User: What is the target, and where does the binder sit?

Advisor: The target is the anti-sigma F factor antagonist of Bacillota, a regulator of sporulation. The binder, a nanobody, lies across a patch of its strands, loops and helices. The structures and binding effects discussed here are inferred by computation, not observed.

User: These are the sequences, numbered sequentially rather than by an antibody scheme.

Target: MNYKEERPMSLTYEIKHRNMVVRLDAEIDHHHAEEIRDKLDQLIDMNSIKVLIFDFSNTVFMDSSGIGVIMGRYRKMKQMGGDVGLIHVNDHIQRVLKLSGIYRLVKNYESIQDAIKRLV

Starting binder: EVQLVESGGGLVQAGGSLRLSCAASGFTFRNHALYWYRQAPGKEREWVAAISIGDITRYADSVKGRFTISRDNSKNTVYLQMNSLKPEDTAVYYCNVIVLLSLFDTREYWGQGTQVTVSS

Structure prediction before any mutation:
């Protein structure tokens, strides 16, 4: 298998002043949820993250495992005195998120600037 | 300057086929997910299809099995192959991208749209 022809699972993130934006991969499912969870927890702890923003601009599929990752990070962030936001949620992912009940706890923001303004 | 230019729309009889193209410029095409949306007169814009950076595809239920999204990174072009067209597919079709300068600096762009009209 030529790895240049396949896109390996990866986590893209950037940190500024204890704000972390994570661009989620194309699919968030059972096979990748544990790795994503572990990596995010390391980054949150090592950088004392106060605001965590999930960016769905590349995400085209998410199941209950992906919901679990977001919900678990919401609980972790709240226990640390922080918060979680979502951005760039496409219509398909929006339906999954609404059915999960996640919007009772976490909000979808229009932009990263708006999310930081509201959550910091 | 980011530009998205749709083409390939037109008038077709029910059961027919059309192939839409969206030529993109002004950003690193291969590093972005691409979307097709449509808007019928008097209705809200609705999502049709998505293709991730890794070429994972997803479709709205109303078009699944009839439409196929694809991309050609060498031509900076995303396509929508529309088969078994129905009058209810009549709409202006738009391509869409969220361009990332960085995870903290993003902008959404839309093409001008291309009209698809399906006669009975």
């Amino acid at each position: 298998m030529n790895y240049k022809e396949e896109r390996p699972m990866s986590l893209t993130y950037e940190i500024k002043h204890r704000n972390m934006v994570v661009r989620l991969d194309a699919e968030i499912d059972h096979h990748h949820a544990e790795e994503i969870r572990d990596k995010l927890d390391q980054l949150i702890d090592m950088n004392s993250i106060k605001v965590l923003i999930f960016d769905f601009s590349n995400t085209v599929f998410m199941d209950s495992s992906g919901i679990g990752v977001i919900m678990g990070r919401y609980r972790k962030m709240k226990q640390m005195g922080g918060d979680v936001g979502l951005i760039h949620v496409n219509d398909h992912i929006q339906r999954v998120l609404k059915l999960s009940g996640i919007y009772r706890l976490v909000k979808n923001y229009e932009s990263i600037q708006d999310a930081i303004k509201r959550l910091v | 300057e980011v530009q998205l230019v749709e083409s390939g729309g037109g008038l077709v009889q029910a059961g027919g086929s059309l192939r839409l193209s969206c030529a993109a410029s002004g950003f690193t095409f291969r590093n972005h997910a691409l979307y097709w949306y449509r808007q019928a007169p008097g209705k809200e814009r609705e999502w049709v299809a998505a293709i991730s950076i890794g070429d994972i595809t997803r479709y709205a239920d109303s078009v699944k099995g009839r439409f196929t999204i694809s991309r050609d990174n060498s031509k900076n072009t995303v396509y929508l192959q529309m088969n078994s067209l129905k009058p209810e597919d009549t709409a202006v079709y738009y391509c869409n991208v969220i361009v990332l300068l960085s995870l903290f600096d993003t902008r959404e762009y839309w093409g001008q749209g291309t009209q698809v009209t399906v006669s009975s």

Which parts meet?

Advisor: The binder's CDR2 covers the target's loop residues Ala26, Glu27, Asn58, Val60 and Phe61. CDR3 reaches Ser57, His88, the strands between Thr12 and Arg23, and the helix carrying Ile112 and Ile116. The binder's Tyr35 and Trp47 meet the target around Asn90 to His92. Each mutant is built on the working design, the best so far, and compared with it.

User: Take the binder's Ile98 to Leu. This CDR3 isoleucine rests against the target's Ser57 and His88. Is predicted binding stronger or weaker?

Advisor: Weaker, and the mutant has no reliable pose. Leucine is just as hydrophobic but branches farther from the backbone, so shape may matter here. Ile98 stays.

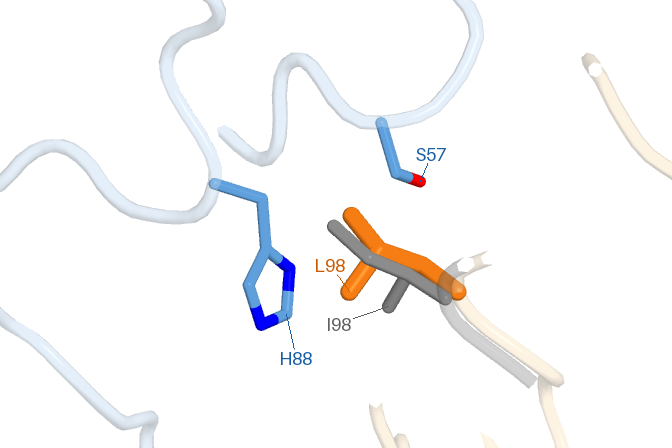
Ile98 to Leu beside the target's Ser57 and His88, with the old side chain gray, the new one orange and target residues blue. Here and below, any dashes link polar atoms that lie close in one sampled model; the text follows the consensus of the predictions, so the two can differ.

User: The next mutant combines Gly54 to Ala, Ile98 to Thr and Thr106 to Asn. Gly54 grazes the target's Arg7, Ile98 touches its Ser57 and His88, and Thr106 packs against and hydrogen-bonds to that histidine. Does predicted affinity improve?

Advisor: No, it is poorer, with no dependable placement. Disturbing two partners of His88 could be costly, but no single mutation can be blamed. None is kept.

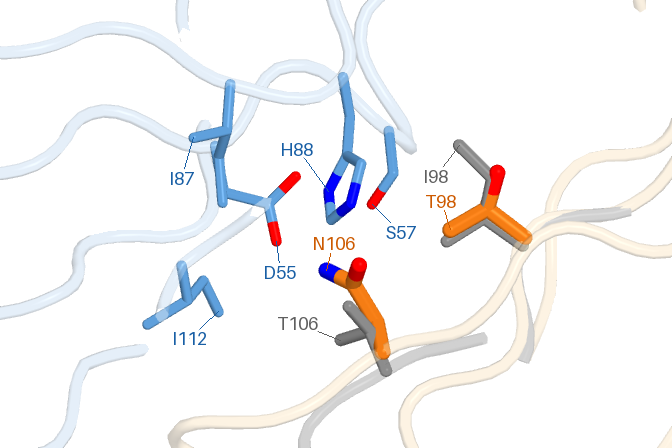
Thr106 to Asn and Ile98 to Thr, overlaid on the earlier pose near the target's Ser57, His88 and Ile112.

User: Consider Asn31 to His, Ile98 to Asp and Asp105 to Gly. Asn31 in CDR1 brushes the target's Arg23, Ile98 meets its Ser57 and His88, and Asp105 has no steady partner. True or false: these strengthen binding.

Advisor: False; predicted binding weakens and the pose is uncertain. Burying a charge at position 98 is a plausible cost, though the other mutations may contribute. All are dropped.

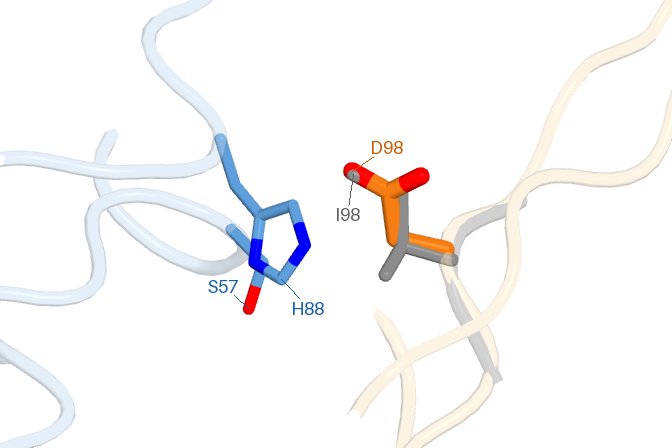
Ile98 to Asp, overlaid on the earlier pose beside the target's Ser57 and His88.

User: Ile53 in CDR2 lies against the target's Asn58 and makes a backbone hydrogen bond to it. Briefly, Ile53 to Asn and binding?

Advisor: It impairs predicted binding, leaving no trustworthy pose. Asparagine has the same backbone groups, so the loss probably lies in the nonpolar packing. Ile53 stays.

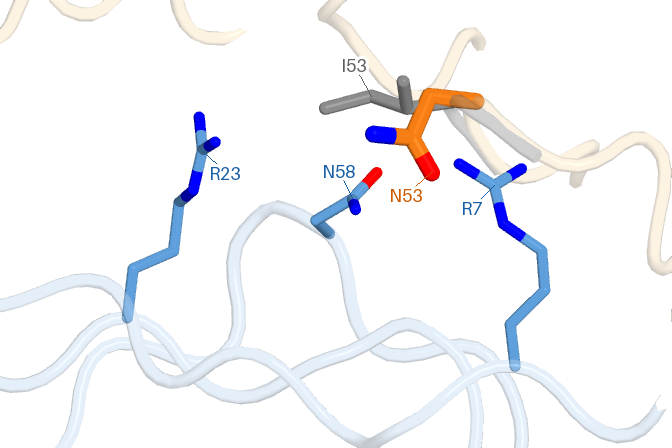
Ile53 to Asn with the target's Arg7, Arg23 and Asn58.

User: Now Asp55 to Gly, Leu101 to Tyr and Thr106 to Ser. The first two make no steady contact, while Thr106 packs against and hydrogen-bonds to the target's His88. Which ranks higher, mutant or working design?

Advisor: The mutant appears far stronger in the predictions and becomes the working design. Ser106 keeps the hydrogen bond without the packing, while Gly55 and Tyr101 find no steady partner. These contacts don't explain the gain. Loop shape or the loss of a negative charge may matter, but the credit belongs to the set.

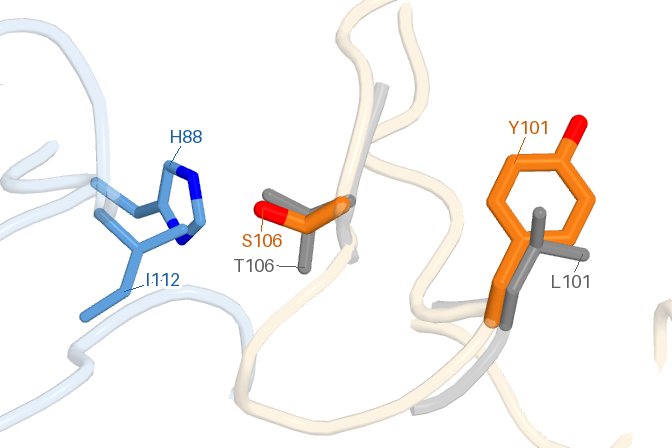
Thr106 to Ser and Leu101 to Tyr, with the target's His88 and Ile112.

User: Leu103 in CDR3 sits on the target's Thr12, Tyr13, Glu14 and Val21, with a backbone hydrogen bond to Glu14. Is Leu103 to Trp stronger or weaker?

Advisor: Far weaker by prediction, with no settled pose. The large indole probably cannot fit where leucine does, and may push the backbone away from Glu14. Leu103 stays.

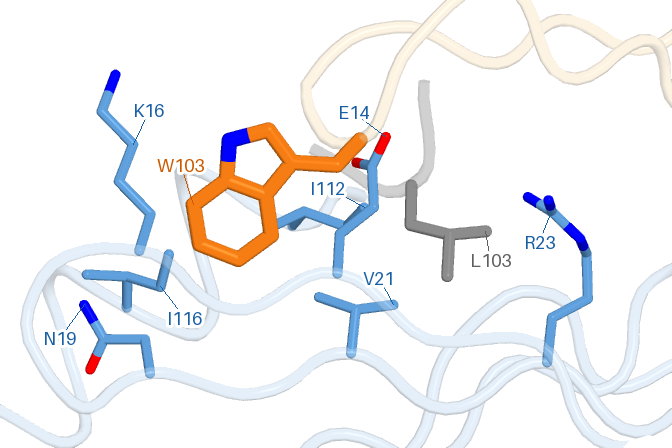
Leu103 to Trp among target residues including Glu14, Val21 and Arg23.

User: Glu108 in CDR3 has no steady contact. Does Glu108 to Lys give better affinity?

Advisor: Yes, predicted affinity is better, and Lys108 joins the working design. It makes no steady contact either. Reversing the charge may help through longer-range electrostatics or the loop's conformation.

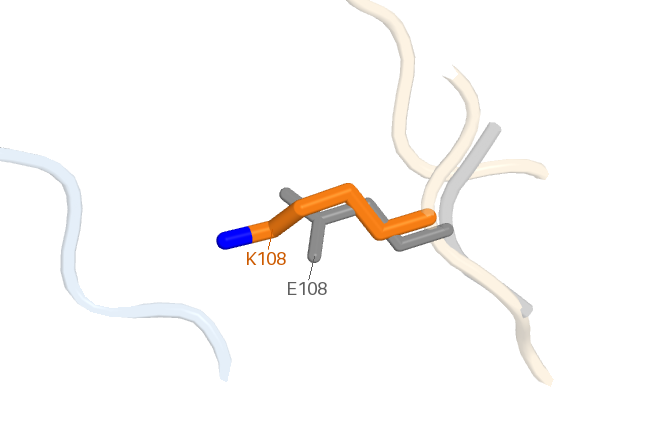
Glu108 to Lys, with no target residue close enough to draw.

User: Back at Ile98, against the target's Ser57 and His88, true or false: Ile98 to Tyr strengthens binding.

Advisor: False; predicted binding is essentially unchanged, so isoleucine stays. Tyrosine touches the same two residues. Its flat ring may lie against His88 well enough to replace isoleucine's packing, suggesting that size alone is not the constraint.

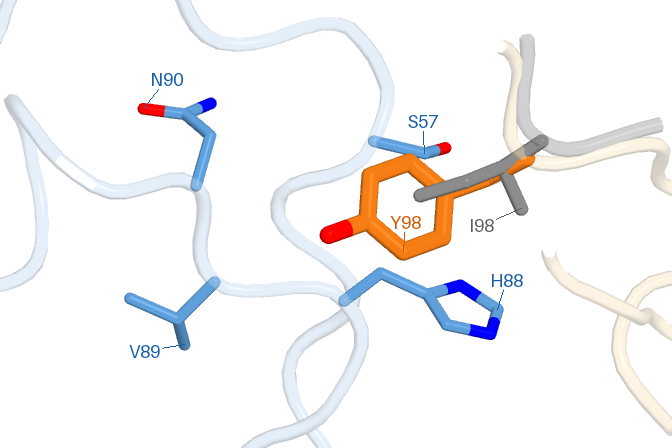
Ile98 to Tyr beside the target's Ser57, His88, Val89 and Asn90.

User: In this updated design, with Ile98 still on the target's Ser57 and His88, what does Ile98 to Leu do?

Advisor: It greatly impairs predicted binding, again without a reliable pose, and is dropped. Leucine fares poorly in both backgrounds while tyrosine is tolerated, which points to a particular fit that hydrophobicity alone cannot supply.

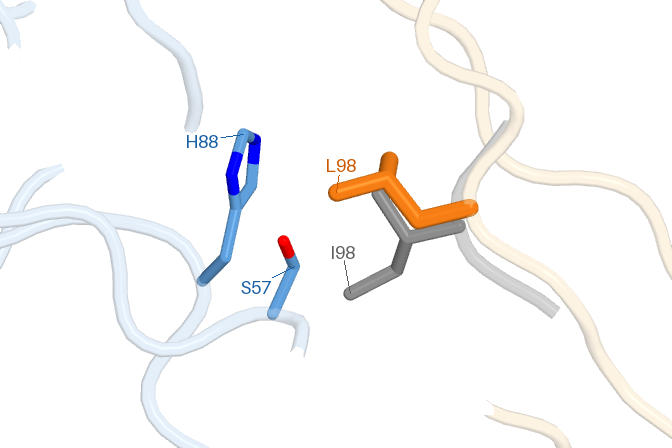
Ile98 to Leu in the updated design, beside the target's Ser57 and His88.

User: Ser52 in CDR2 touches the target's Val60. How does Ser52 to Asp rank against the working design?

Advisor: The working design is predicted to bind far more strongly, and the mutant cannot be placed with confidence. A carboxylate would likely shed water against a nonpolar surface, with the target's acidic Glu27 nearby. Ser52 stays.

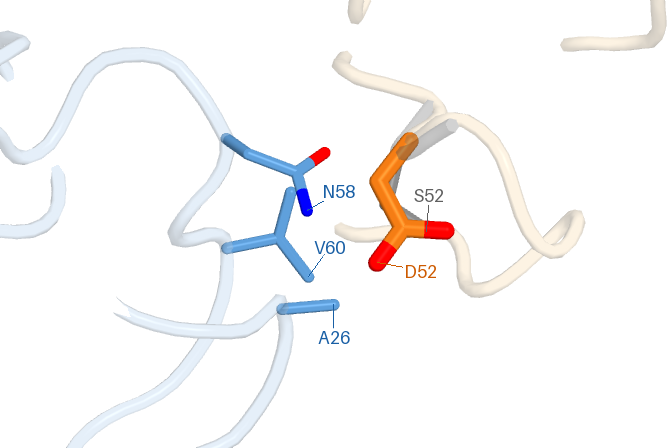
Ser52 to Asp, overlaid on the earlier pose near the target's Ala26, Asn58 and Val60.

User: Ile56 in CDR2 leans on the target's Glu27 and Val60. Is Ile56 to Thr stronger or weaker?

Advisor: Weaker, as modelled, so it is dropped. Threonine reaches both residues but is smaller and more polar, and probably covers Val60 less well.

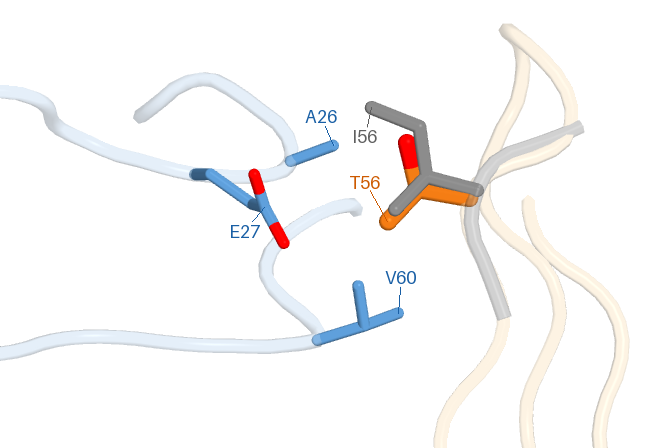
Ile56 to Thr with the target's Ala26, Glu27 and Val60.

User: Does Ile56 to Trp, at that same contact with the target's Glu27 and Val60, give better affinity?

Advisor: No, computed affinity is poorer. Tryptophan touches Ala26 and Glu27 but loses Val60. Both replacements suggest that a medium-sized nonpolar side chain fits Val60 best. Ile56 stays.

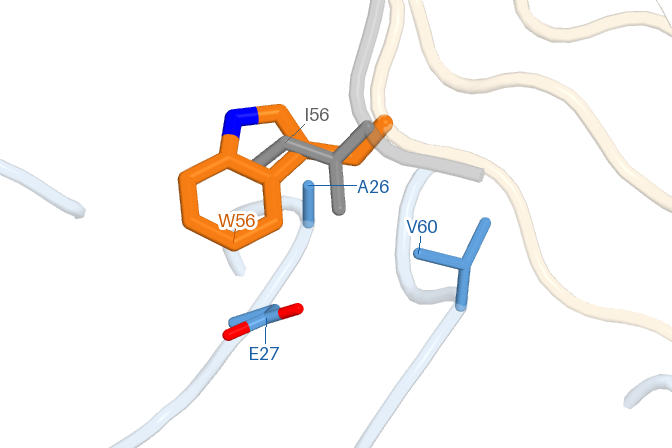
Ile56 to Trp with the target's Ala26, Glu27 and Val60.

User: Leu100 in CDR3 only skims the target's Arg23, Asp55 and Ser57. True or false: Leu100 to Met strengthens binding.

Advisor: False; predicted binding gets weaker, and Leu100 stays. Methionine skims those residues plus His88, and the binder's Trp47 gains a backbone hydrogen bond to the target's Asp91. The added contacts don't account for the decline, though methionine's flexibility might.

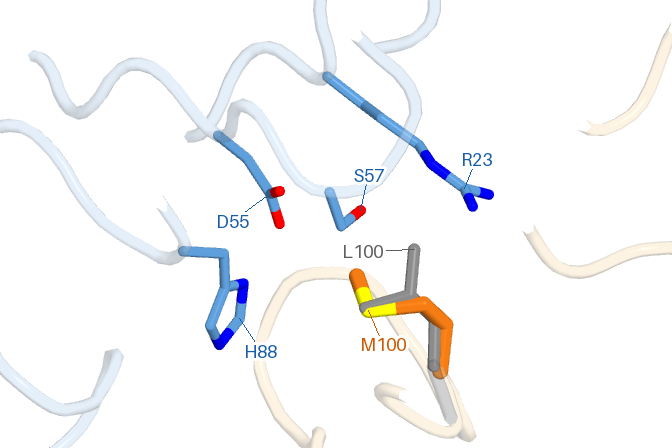
Leu100 to Met near the target's Arg23, Asp55, Ser57 and His88.

User: Gly54 in CDR2 now has no steady contact. Briefly, Gly54 to Ser and binding?

Advisor: It improves predicted binding and is carried forward. Serine makes only a faint contact with the target's Ala26, so some of the benefit may come from steadying a loop that had two consecutive glycines.

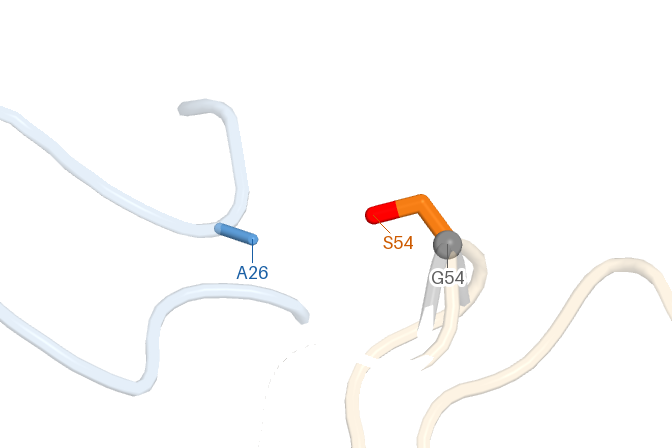
Gly54 to Ser beside the target's Ala26.

User: Asp105 in CDR3 now brushes the target's Ile112 and Gln113. Which ranks higher, Asp105 to Arg or the working design?

Advisor: Neither; their predicted binding looks equivalent, so Asp105 stays. Arginine brushes the same pair. This position is probably exposed enough to take either charge, so adding positive charge does not help everywhere.

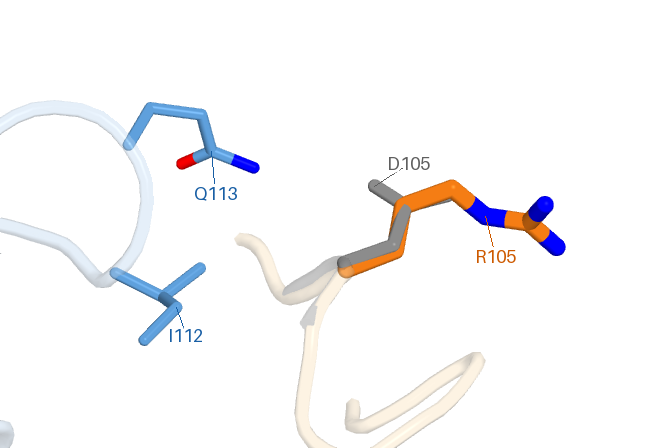
Asp105 to Arg near the target's Ile112 and Gln113.

User: Ser52 currently rests on the target's Ala26. Is Ser52 to Pro stronger or weaker?

Advisor: Weaker in the predictions. Proline touches Ala26, Asn58 and Val60, but the binder's Ile56 loses its packing on Ala26 and Val60, and its Leu103 loses the target's Arg23. The rigid ring may shift the binder, trading local contacts for losses elsewhere. Ser52 stays.

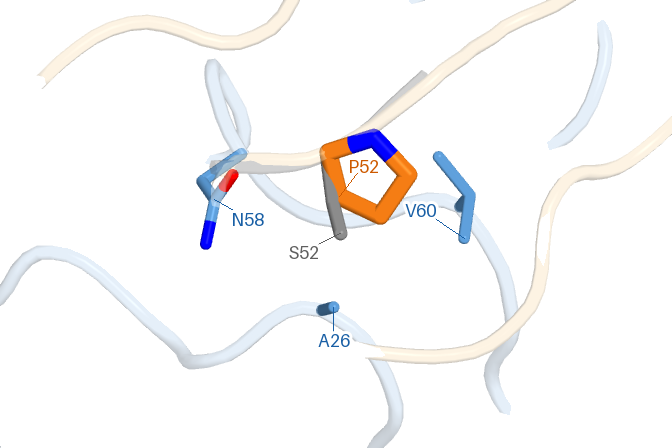
Ser52 to Pro with the target's Ala26, Asn58 and Val60.

User: Take Ser54 to Thr, Leu100 to Arg and Asp105 to Ile. All three touch the target lightly: Ser54 at Ala26, Leu100 at Arg23, Asp55, Ser57 and His88, and Asp105 at Ile112 and Gln113. Does affinity improve?

Advisor: No, predicted affinity is much poorer, and no convincing pose emerges. Arg100 could crowd the site or repel the target's Arg23, but its effect cannot be separated from the others. None is kept.

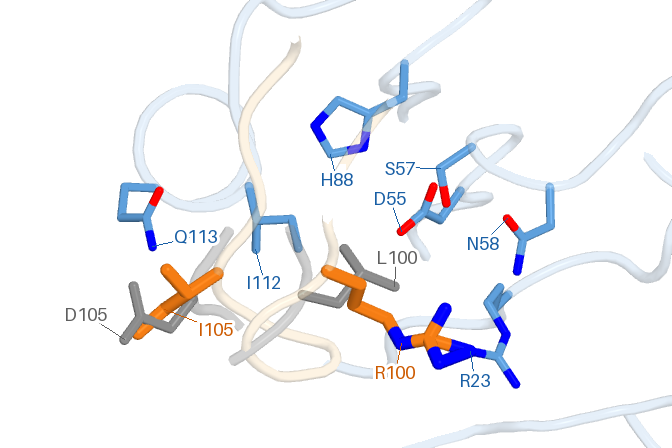
Leu100 to Arg and Asp105 to Ile, with target residues including Arg23, Asp55, His88 and Ile112.

User: Ala50 in CDR2 just reaches the target's Val60. True or false: Ala50 to Pro strengthens binding.

Advisor: True, predicted binding improves, and Pro50 is kept. Its ring packs against Val60, and the binder's Tyr35 gains a hydrogen bond to the target's Asn90. Proline probably fills space that alanine leaves open.

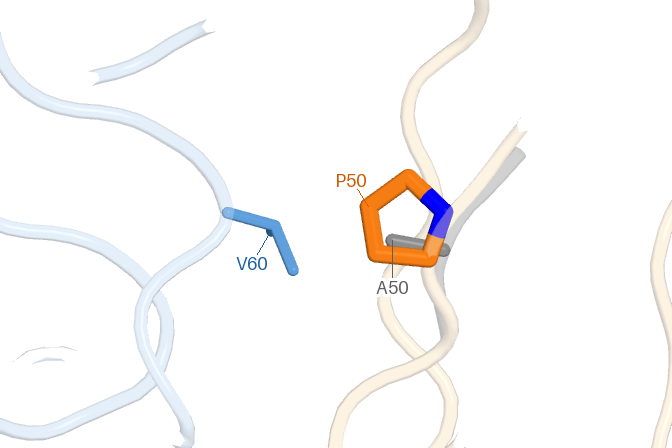
Ala50 to Pro beside the target's Val60.

User: Which design is best overall?

Advisor: That one, with Pro50, Ser54, Gly55, Tyr101, Ser106 and Lys108. It is predicted to bind far better than the starting design, with a confidently modelled interface.

Final binder: EVQLVESGGGLVQAGGSLRLSCAASGFTFRNHALYWYRQAPGKEREWVAPISISGITRYADSVKGRFTISRDNSKNTVYLQMNSLKPEDTAVYYCNVIVLYSLFDSRKYWGQGTQVTVSS

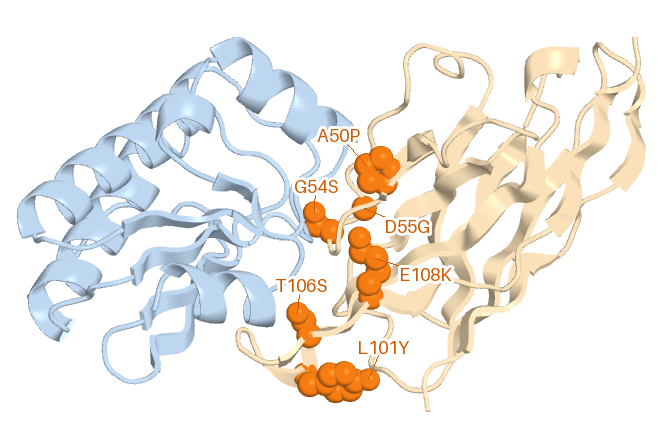
The final complex, with the target pale blue, the binder pale orange and side chains that differ from the start as orange spheres.

User: What does this target want from a binder?

Advisor: The predictions favor closely fitting nonpolar cover around the target's Val60, from the binder's Pro50 and Ile56, with small neutral serines at binder positions 52 and 54. The binder's Ile53 holds the target's Asn58, and its Arg58 forms a salt bridge with the target's Glu27.

In CDR3, they favor isoleucine or tyrosine at 98 against the target's Ser57 and His88, and leucine at 103 on its strands. The binder's Phe104 packs by the target's Val21 and Ile116, while its Tyr35 and Trp47 engage Ser57 and Asn90 to His92. Those three aromatics and Arg58 are never varied, so only their contacts argue for them. Away from steady contacts, lysine is favored over glutamate at 108, and Gly55, Tyr101 and Ser106 are favored as a set.

On the binder, the predictions advise against aspartate or proline at 52, asparagine at 53, threonine or tryptophan at 56, leucine at 98, methionine at 100 and tryptophan at 103. They favor side chains that fit without displacing their neighbors over those that merely touch more of the target.